User: The target is a CHCH domain-containing protein from Oligohymenophorea: MDTKAFEVLIHSQYAFDVCREQVYNFEDCRQTDTPIPRNPADCKKQAKEVLSCYKESEKMDPICTLPFNDSRECLFKADGNLYNCKEWVNLYVHCQKDPLDYKSFLEASSAKQLKSKSFDFVKYRGHFDKYL

My starting design is a 92-residue minibinder: MSLLDRLLESAGSEVLLAVYRVARLYRRLRAENPDVTSGRSLIEALRRVADDPSASEASRQAARVYLSYADYAMKEAGITEEEFYEILDEMR

The predicted pose of the binder on its target:
């Protein structure tokens, strides 16, 4: 089993993040945290919207190849442990959400100030833990 | 009604992500591997890699991760292996 397995894991974290409104709408419809959850069949439309959004998110911006490859290399060294690679994967997800901001980050890093840059990796941590 | 439609009527959000991950891997491997022609052949290939002492630890662990997603989806949705294979074939 080769690099394609890890590539799917990395991309699925972006898919989950960019599709979180669809996931939220589906979870809200299901009301699974209530004493009387809604009938799952009543939420079929929302479930389809989640899967449709995941398929639509499969594109990758070419500038995001760098954090994608770094994430994949981390997964090889960590034997597929996605949690141990969260900083790289969060950087990839940020890049996919805002490629121009990532480009600005790279240009600023050539000024040797990268260590002080504030990417909020903590704000993406919960998404990993929920669906790993 | 298709088996995918039935899954969508029973699945939680964690199940949907697990199914998507396995289906995406199936599409990626199928495109380049003539031996991966069905959902069954995908799962059988993952099982062979997971138990292959000559495979790298990374490859064995990757196979185990995807088998765990498949097993989780089947358990939580209450579906058989044959039903899961058919869902993968529907999602290809």
């Amino acid at each position: 089993m080769d690099t394609k397995a890890f590539e799917v894991l990395i991309h699925s974290q972006y898919a989950f993040d960019v599709c979180r409104e669809q996931v939220y709408n589906f979870e809200d419809c299901r009301q699974t945290d209530t004493p009387i959850p809604r009938n799952p069949a009543d939420c079929k439309k929302q479930a389809k919207e989640v899967l449709s959004c995941y398929k639509e998110s499969e594109k990758m911006d070419p500038i995001c190849t760098l954090p994608f490859n770094d994430s994949r290399e981390c997964l090889f060294k960590a034997d597929g442990n996605l949690y141990n690679c969260k900083e790289w994967v969060n950087l990839y997800v940020h890049c996919q959400k805002d490629p121009l901001d990532y480009k600005s980050f790279l240009e600023a890093s050539s000024a040797k100030q990268l260590k002080s840059k504030s990417f909020d990796f903590v704000k993406y941590r919960g998404h990993f833990d929920k669906y790993l | 009604m298709s088996l995918l439609d039935r899954l969508l009527e029973s699945a939680g959000s964690e199940v949907l992500l697990a199914v998507y991950r396995v289906a995406r891997l199936y599409r990626r491997l199928r495109a380049e591997n003539p031996d991966v022609t069905s959902g069954r052949s995908l799962i059988e290939a993952l099982r062979r890699v997971a138990d292959d002492p000559s495979a790298s630890e990374a490859s064995r662990q990757a196979a185990r991760v995807y088998l765990s997603y498949a097993d989780y989806a089947m358990k939580e949705a209450g579906i058989t292996e044959e039903e899961f294979y058919e869902i993968l074939d529907e999602m290809r």

Where does it sit?

Model: On a mostly helical surface. Binder helix 1 lies against target A41 to L51, and helix 2 runs from target F26 past Y54 and E58 to K4. Helices 3 and 4 meet the target's N-terminal stretch, with helix 4 also reaching target F76 and D79. All structures and binding changes here come from computation, not from experiments.

User: What happens with E9D, L16M, L25Y and L29A in the binder?

Model: Computed binding goes down sharply. The variant has no reliable pose, so its contacts are unknown. In the starting design, binder E9 forms a salt bridge with target K44, L16 sits against target F26, A47 and V50, and L25 and L29 cover the target's N-terminus. Any of these changes could be responsible.

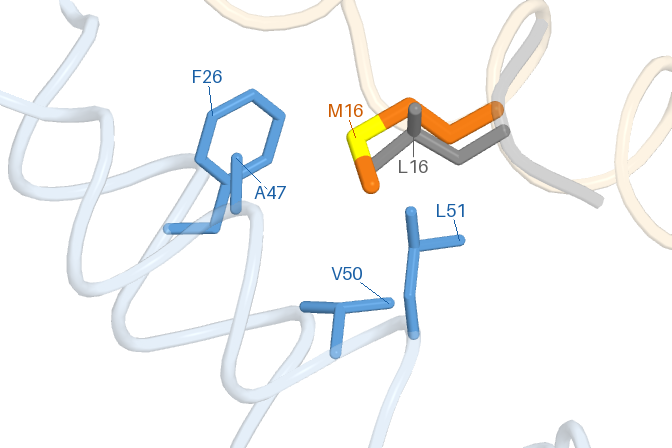
L16M near target F26, A47, V50 and L51, with the old side chain gray, the new one orange and target residues blue. Throughout, dashed lines are the polar contacts of just the one model drawn; a bond that most other predictions lack is treated as absent in the text.

User: How about E9L, Y20Q, R21F and E32R?

Model: The predicted effect is strongly negative, again without a trustworthy pose. The edits remove the acids that pair with target K44 and K4, the binder tyrosine lying on target Y54 and E58, and the arginine that hydrogen-bonds to target S12 and Q13. Their separate effects are unknown.

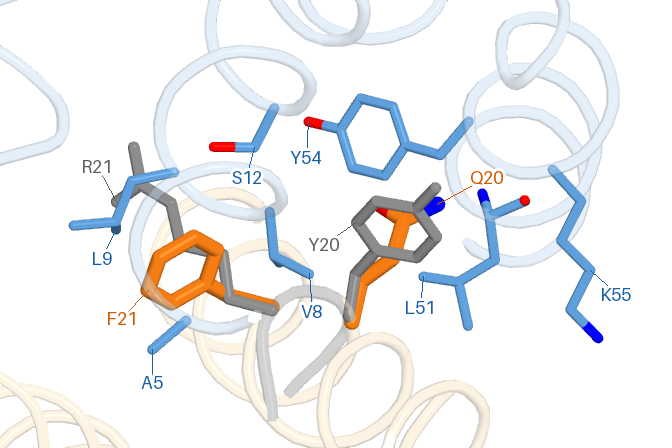
R21F and Y20Q near target V8, S12 and Y54, with the variant laid onto the earlier design's pose.

User: And L16H alone?

Model: The modelled interaction gets much weaker. Binder L16 nestles among target F26, A47 and V50, whereas histidine reaches only F26. Nearby, binder A11 loses its backbone hydrogen bond to target R30. A polar ring probably suits this greasy pocket poorly.

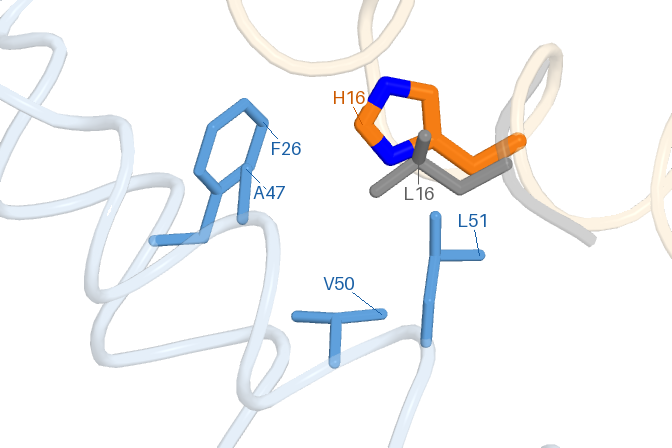
L16H beside target F26, A47, V50 and L51.

User: What do D5Y, A11I, E14D and Y69F do?

Model: They are predicted to be highly deleterious, and no dependable pose emerges. Tyrosine cannot keep binder D5's salt bridge with target K44, which may matter. But binder A11 borders target R30 and binder Y69 rests on target L9, so the cause stays open. Binder E14 has no lasting target contact to lose.

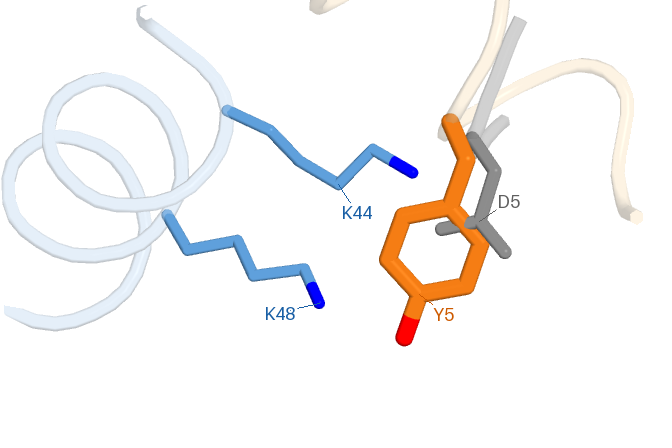
D5Y near target K44 and K48.

User: What about Y66F?

Model: Computed binding goes up, and this variant becomes the running best. Y66, on binder helix 4, lies on target A5, V8 and L9 and hydrogen-bonds to the backbone of A5 and L9. Phenylalanine gives up that bonding but keeps the packing, and binder L25 gains contact with target V8. This nonpolar patch seems to prefer a plain ring, perhaps because burying the hydroxyl costs more than it returns.

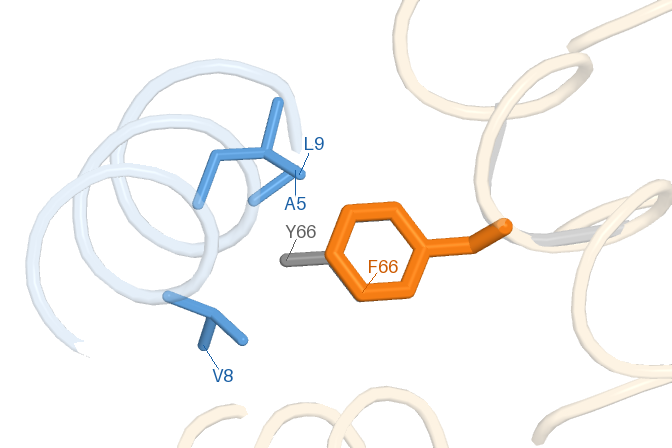
Y66F against target A5, V8 and L9.

User: With F66 in place, what do L8P, R28M, E32S and F66Y give?

Model: A far weaker modelled interaction. Binder L8 leans on target A47, K48 and L51, but proline leaves that patch and may distort helix 1. Binder M28 and S32 lose the salt bridges to target E7 and K4, respectively. Binder Y66 restores the backbone hydrogen bonds, undoing the earlier beneficial edit. All could contribute.

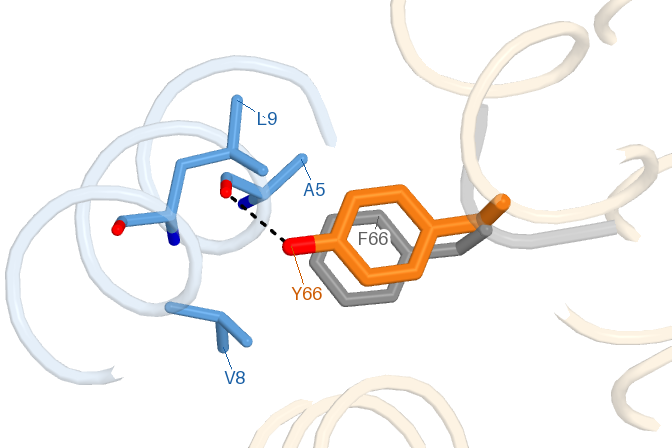
F66Y against target A5, V8 and L9.

User: How do L17F, R24M, A31P and A58S fare?

Model: The predicted effect is positive, so all four join F66 in the running best. Binder F17 keeps leucine's contacts with target F16 and Y54 and also reaches S12. Binder M24 gives up arginine's salt bridge with target E58 but still lies along V8, H11 and E58. Binder S58 adds a hydrogen bond to target D2 and touches D79 in place of F76, while P31 stays off the interface. A fuller fit along helix 2 may help, though no edit can be credited individually.

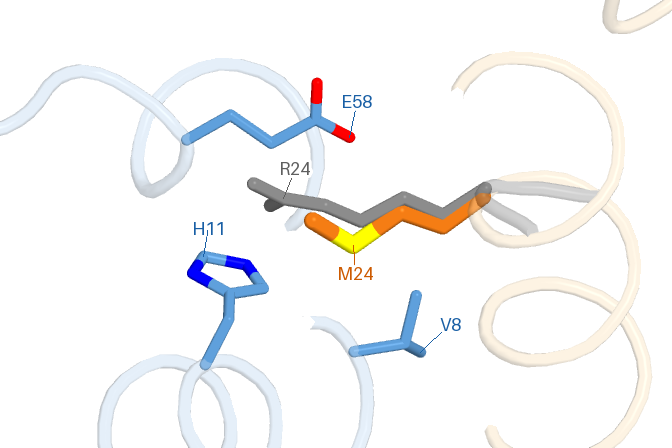
R24M beside target V8, H11 and E58.

User: What if the binder then takes S58G?

Model: That is predicted to be neutral, and the running best keeps serine. Glycine loses the hydrogen bond to target D2 and only grazes F6 and D79. The serine side chain therefore seems to contribute little.

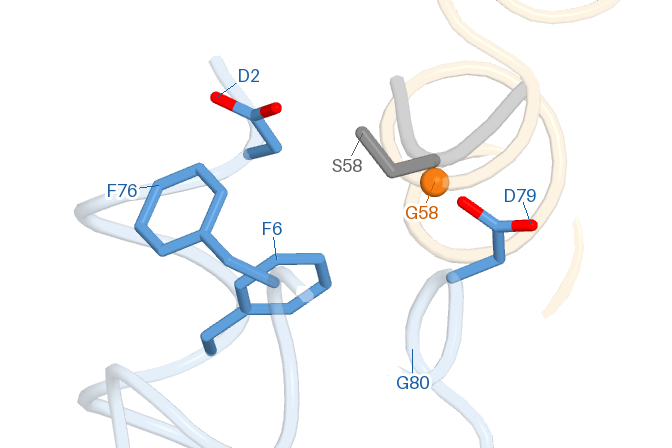
S58G near target D2, F6, F76 and D79.

User: And D5L, Y20Q, R21L and A45L?

Model: Computed binding goes down. Binder L5 cannot form the salt bridge with target K44. Binder Q20 still touches target Y54 and hydrogen-bonds to E58, but loses tyrosine's bonds to H11 and the Y54 backbone. Binder L21 only skims target S12, and L45 makes no lasting contact. The lost polar contacts are a plausible cause.

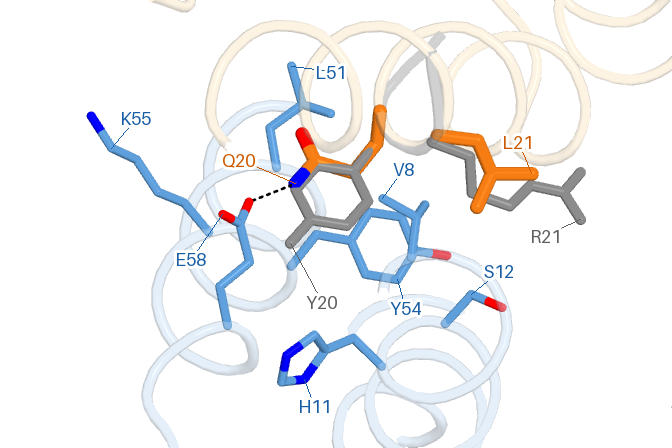
Y20Q and R21L near target H11, S12, Y54 and E58.

User: What comes of L4M, E9N, E32F and E57L?

Model: The modelled interaction gets weaker. Binder N9 still touches target A41 but loses the backbone hydrogen bond there and the salt bridge with K44. Binder F32 rests on target K4 without pairing with its charge. Binder M4 still brushes target L51, and L57 still meets target D79, so suspicion falls on removing the acids that face lysines.

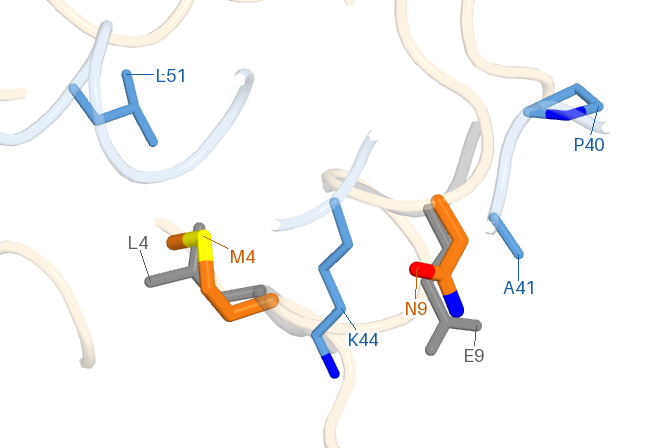
E9N and L4M near target A41, K44 and L51.

User: What about F17V, R28S, A62S and F66Y?

Model: Together they are predicted to be very deleterious. The smaller binder V17 no longer reaches target S12, S28 loses the salt bridge with target E7, and S62 loosens against target D2. Binder Y66 lets go of target L9, and the unedited binder Y20 loses hydrogen bonds to target Y54 and E58. The damage is too widespread to assign to one edit.

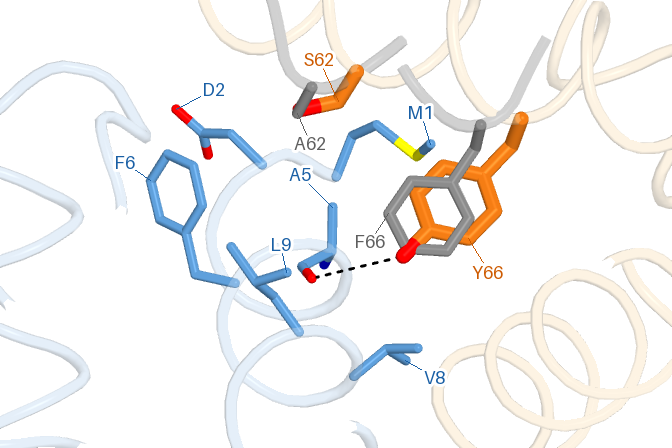
F66Y and A62S near target D2, A5, V8 and L9.

User: How does M24Y do?

Model: Computed binding stays about level, so M24 remains. Tyrosine covers the same target residues, V8, H11 and E58. This binder position apparently accepts either a flexible chain or an aromatic ring.

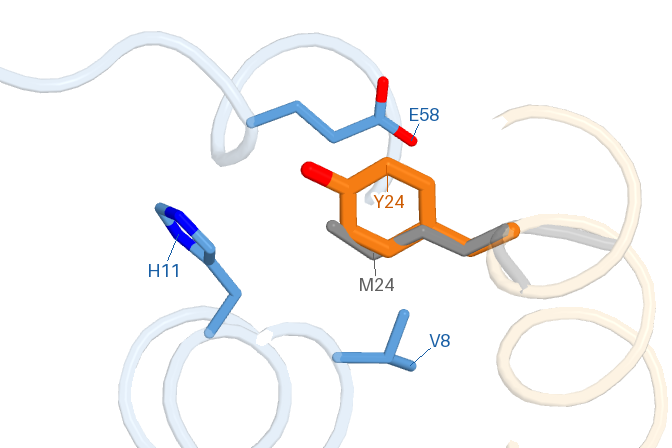
M24Y beside target V8, H11 and E58.

User: And E9W?

Model: Its predicted effect is negative. Tryptophan still lies against target A41 and K44, but the salt bridge with K44 and the backbone hydrogen bond with A41 disappear. Since this edit stands alone, it suggests that bulk cannot replace the charge pairing at binder position 9.

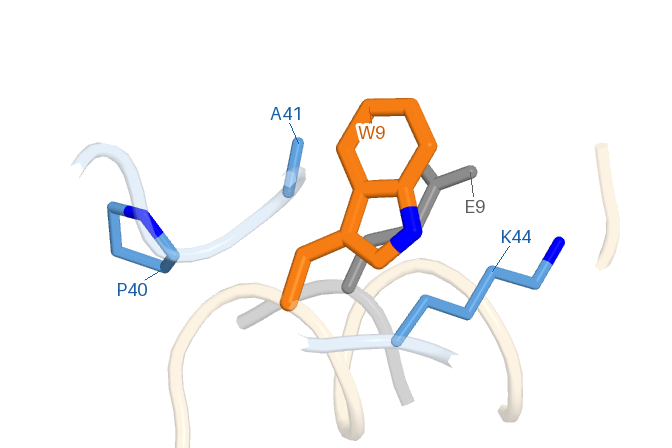
E9W near target P40, A41 and K44.

User: What do L8A, L25F, L46V and S58A do?

Model: They weaken the modelled interaction. Binder A8 is too short to fill leucine's place on target A47, K48 and L51. Binder F25 adds contact with target M1, V46 keeps its own, and A58 loses the hydrogen bond to target D2. Binder Y20 also loses bonds to target Y54 and E58. As glycine is tolerated at 58, the gap at 8 is a likelier cause, though it is not isolated.

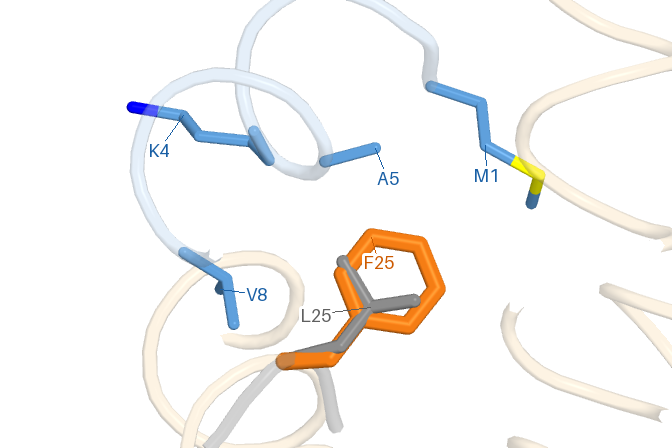
L25F against target M1, K4, A5 and V8.

User: How about A11W, R27Y, V49F and S58N?

Model: Computed binding drops steeply. Binder Y27 loses arginine's salt bridge with target E58 and finds no lasting replacement. Binder W11 keeps the backbone bond to target R30, F49 stays on target M1, and N58 bonds to the target F76 backbone instead of D2. The unedited binder E9 also loses its bonds to target A41 and K44. Lost charge pairs may explain part of the drop.

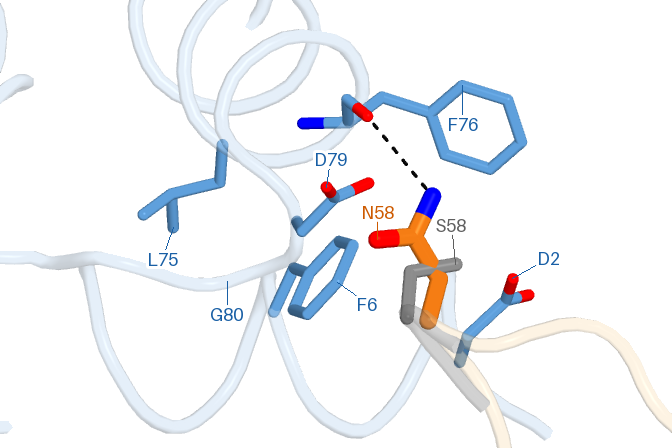
S58N near target D2, F6, F76 and D79.

User: And L4F, L16N, E32L and A45M?

Model: The predicted effect is heavily negative. Binder F4 and M45 gain packing on target L51 and M1, respectively, but L32 loses the salt bridge with target K4. Binder N16 leaves target A47 and hardly reaches F26. This echoes L16H and again suggests that the pocket disfavors polar side chains, although the other edits may share the blame.

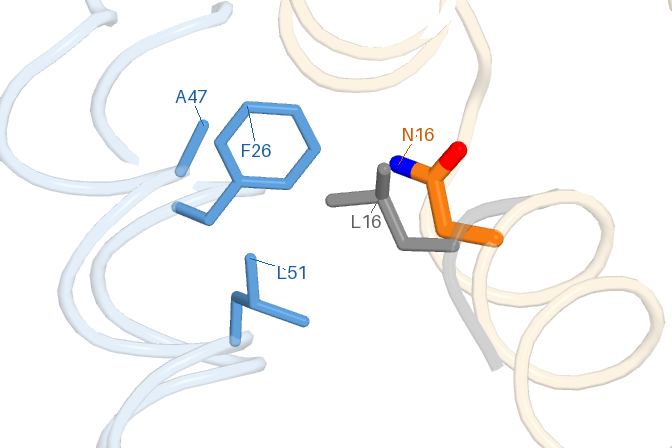
L16N near target F26, A47 and L51.

User: Which design comes out best overall?

Model: The one carrying L17F, R24M, A31P, A58S and Y66F. Its predicted binding is far stronger than the starting design's, and its interface is modelled with confidence.

Its sequence is: MSLLDRLLESAGSEVLFAVYRVAMLYRRLRPENPDVTSGRSLIEALRRVADDPSASESSRQAARVFLSYADYAMKEAGITEEEFYEILDEMR

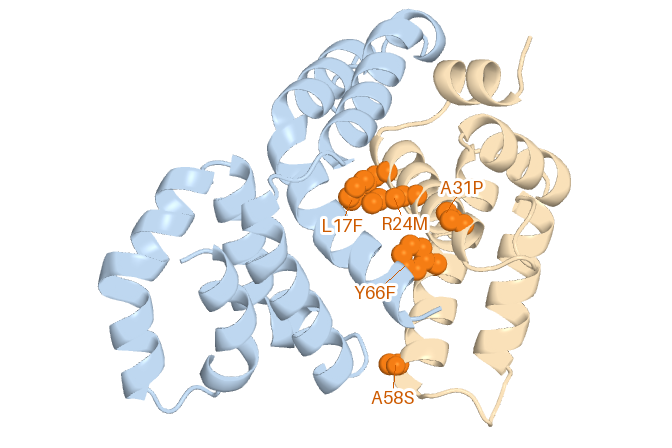
The final complex, with the target pale blue, the binder pale orange and side chains that differ from the start as orange spheres.

User: So what does this target want from a binder?

Model: The predictions favor nonpolar packing bordered by charge pairs. Single edits give the clearest evidence: leucine at binder 16 for the pocket by target F26 and A47, phenylalanine rather than tyrosine at binder 66 over target A5, V8 and L9, and glutamate at binder 9 facing target K44.

Combined edits give less certain support for binder L8 on target A47, K48 and L51, binder F17 by target F16 and Y54, and binder Y20 bonding to target H11, Y54 and E58. The same goes for the salt bridges from binder D5, R27, R28 and E32 to target K44, E58, E7 and K4, respectively. There is more freedom at binder 24, which takes methionine or tyrosine, and at 58, which takes serine or glycine.

The predictions argue against polar side chains at binder 16 and a hydroxyl at 66 and, more tentatively, against proline or alanine at 8 and trading the paired charges for uncharged bulk.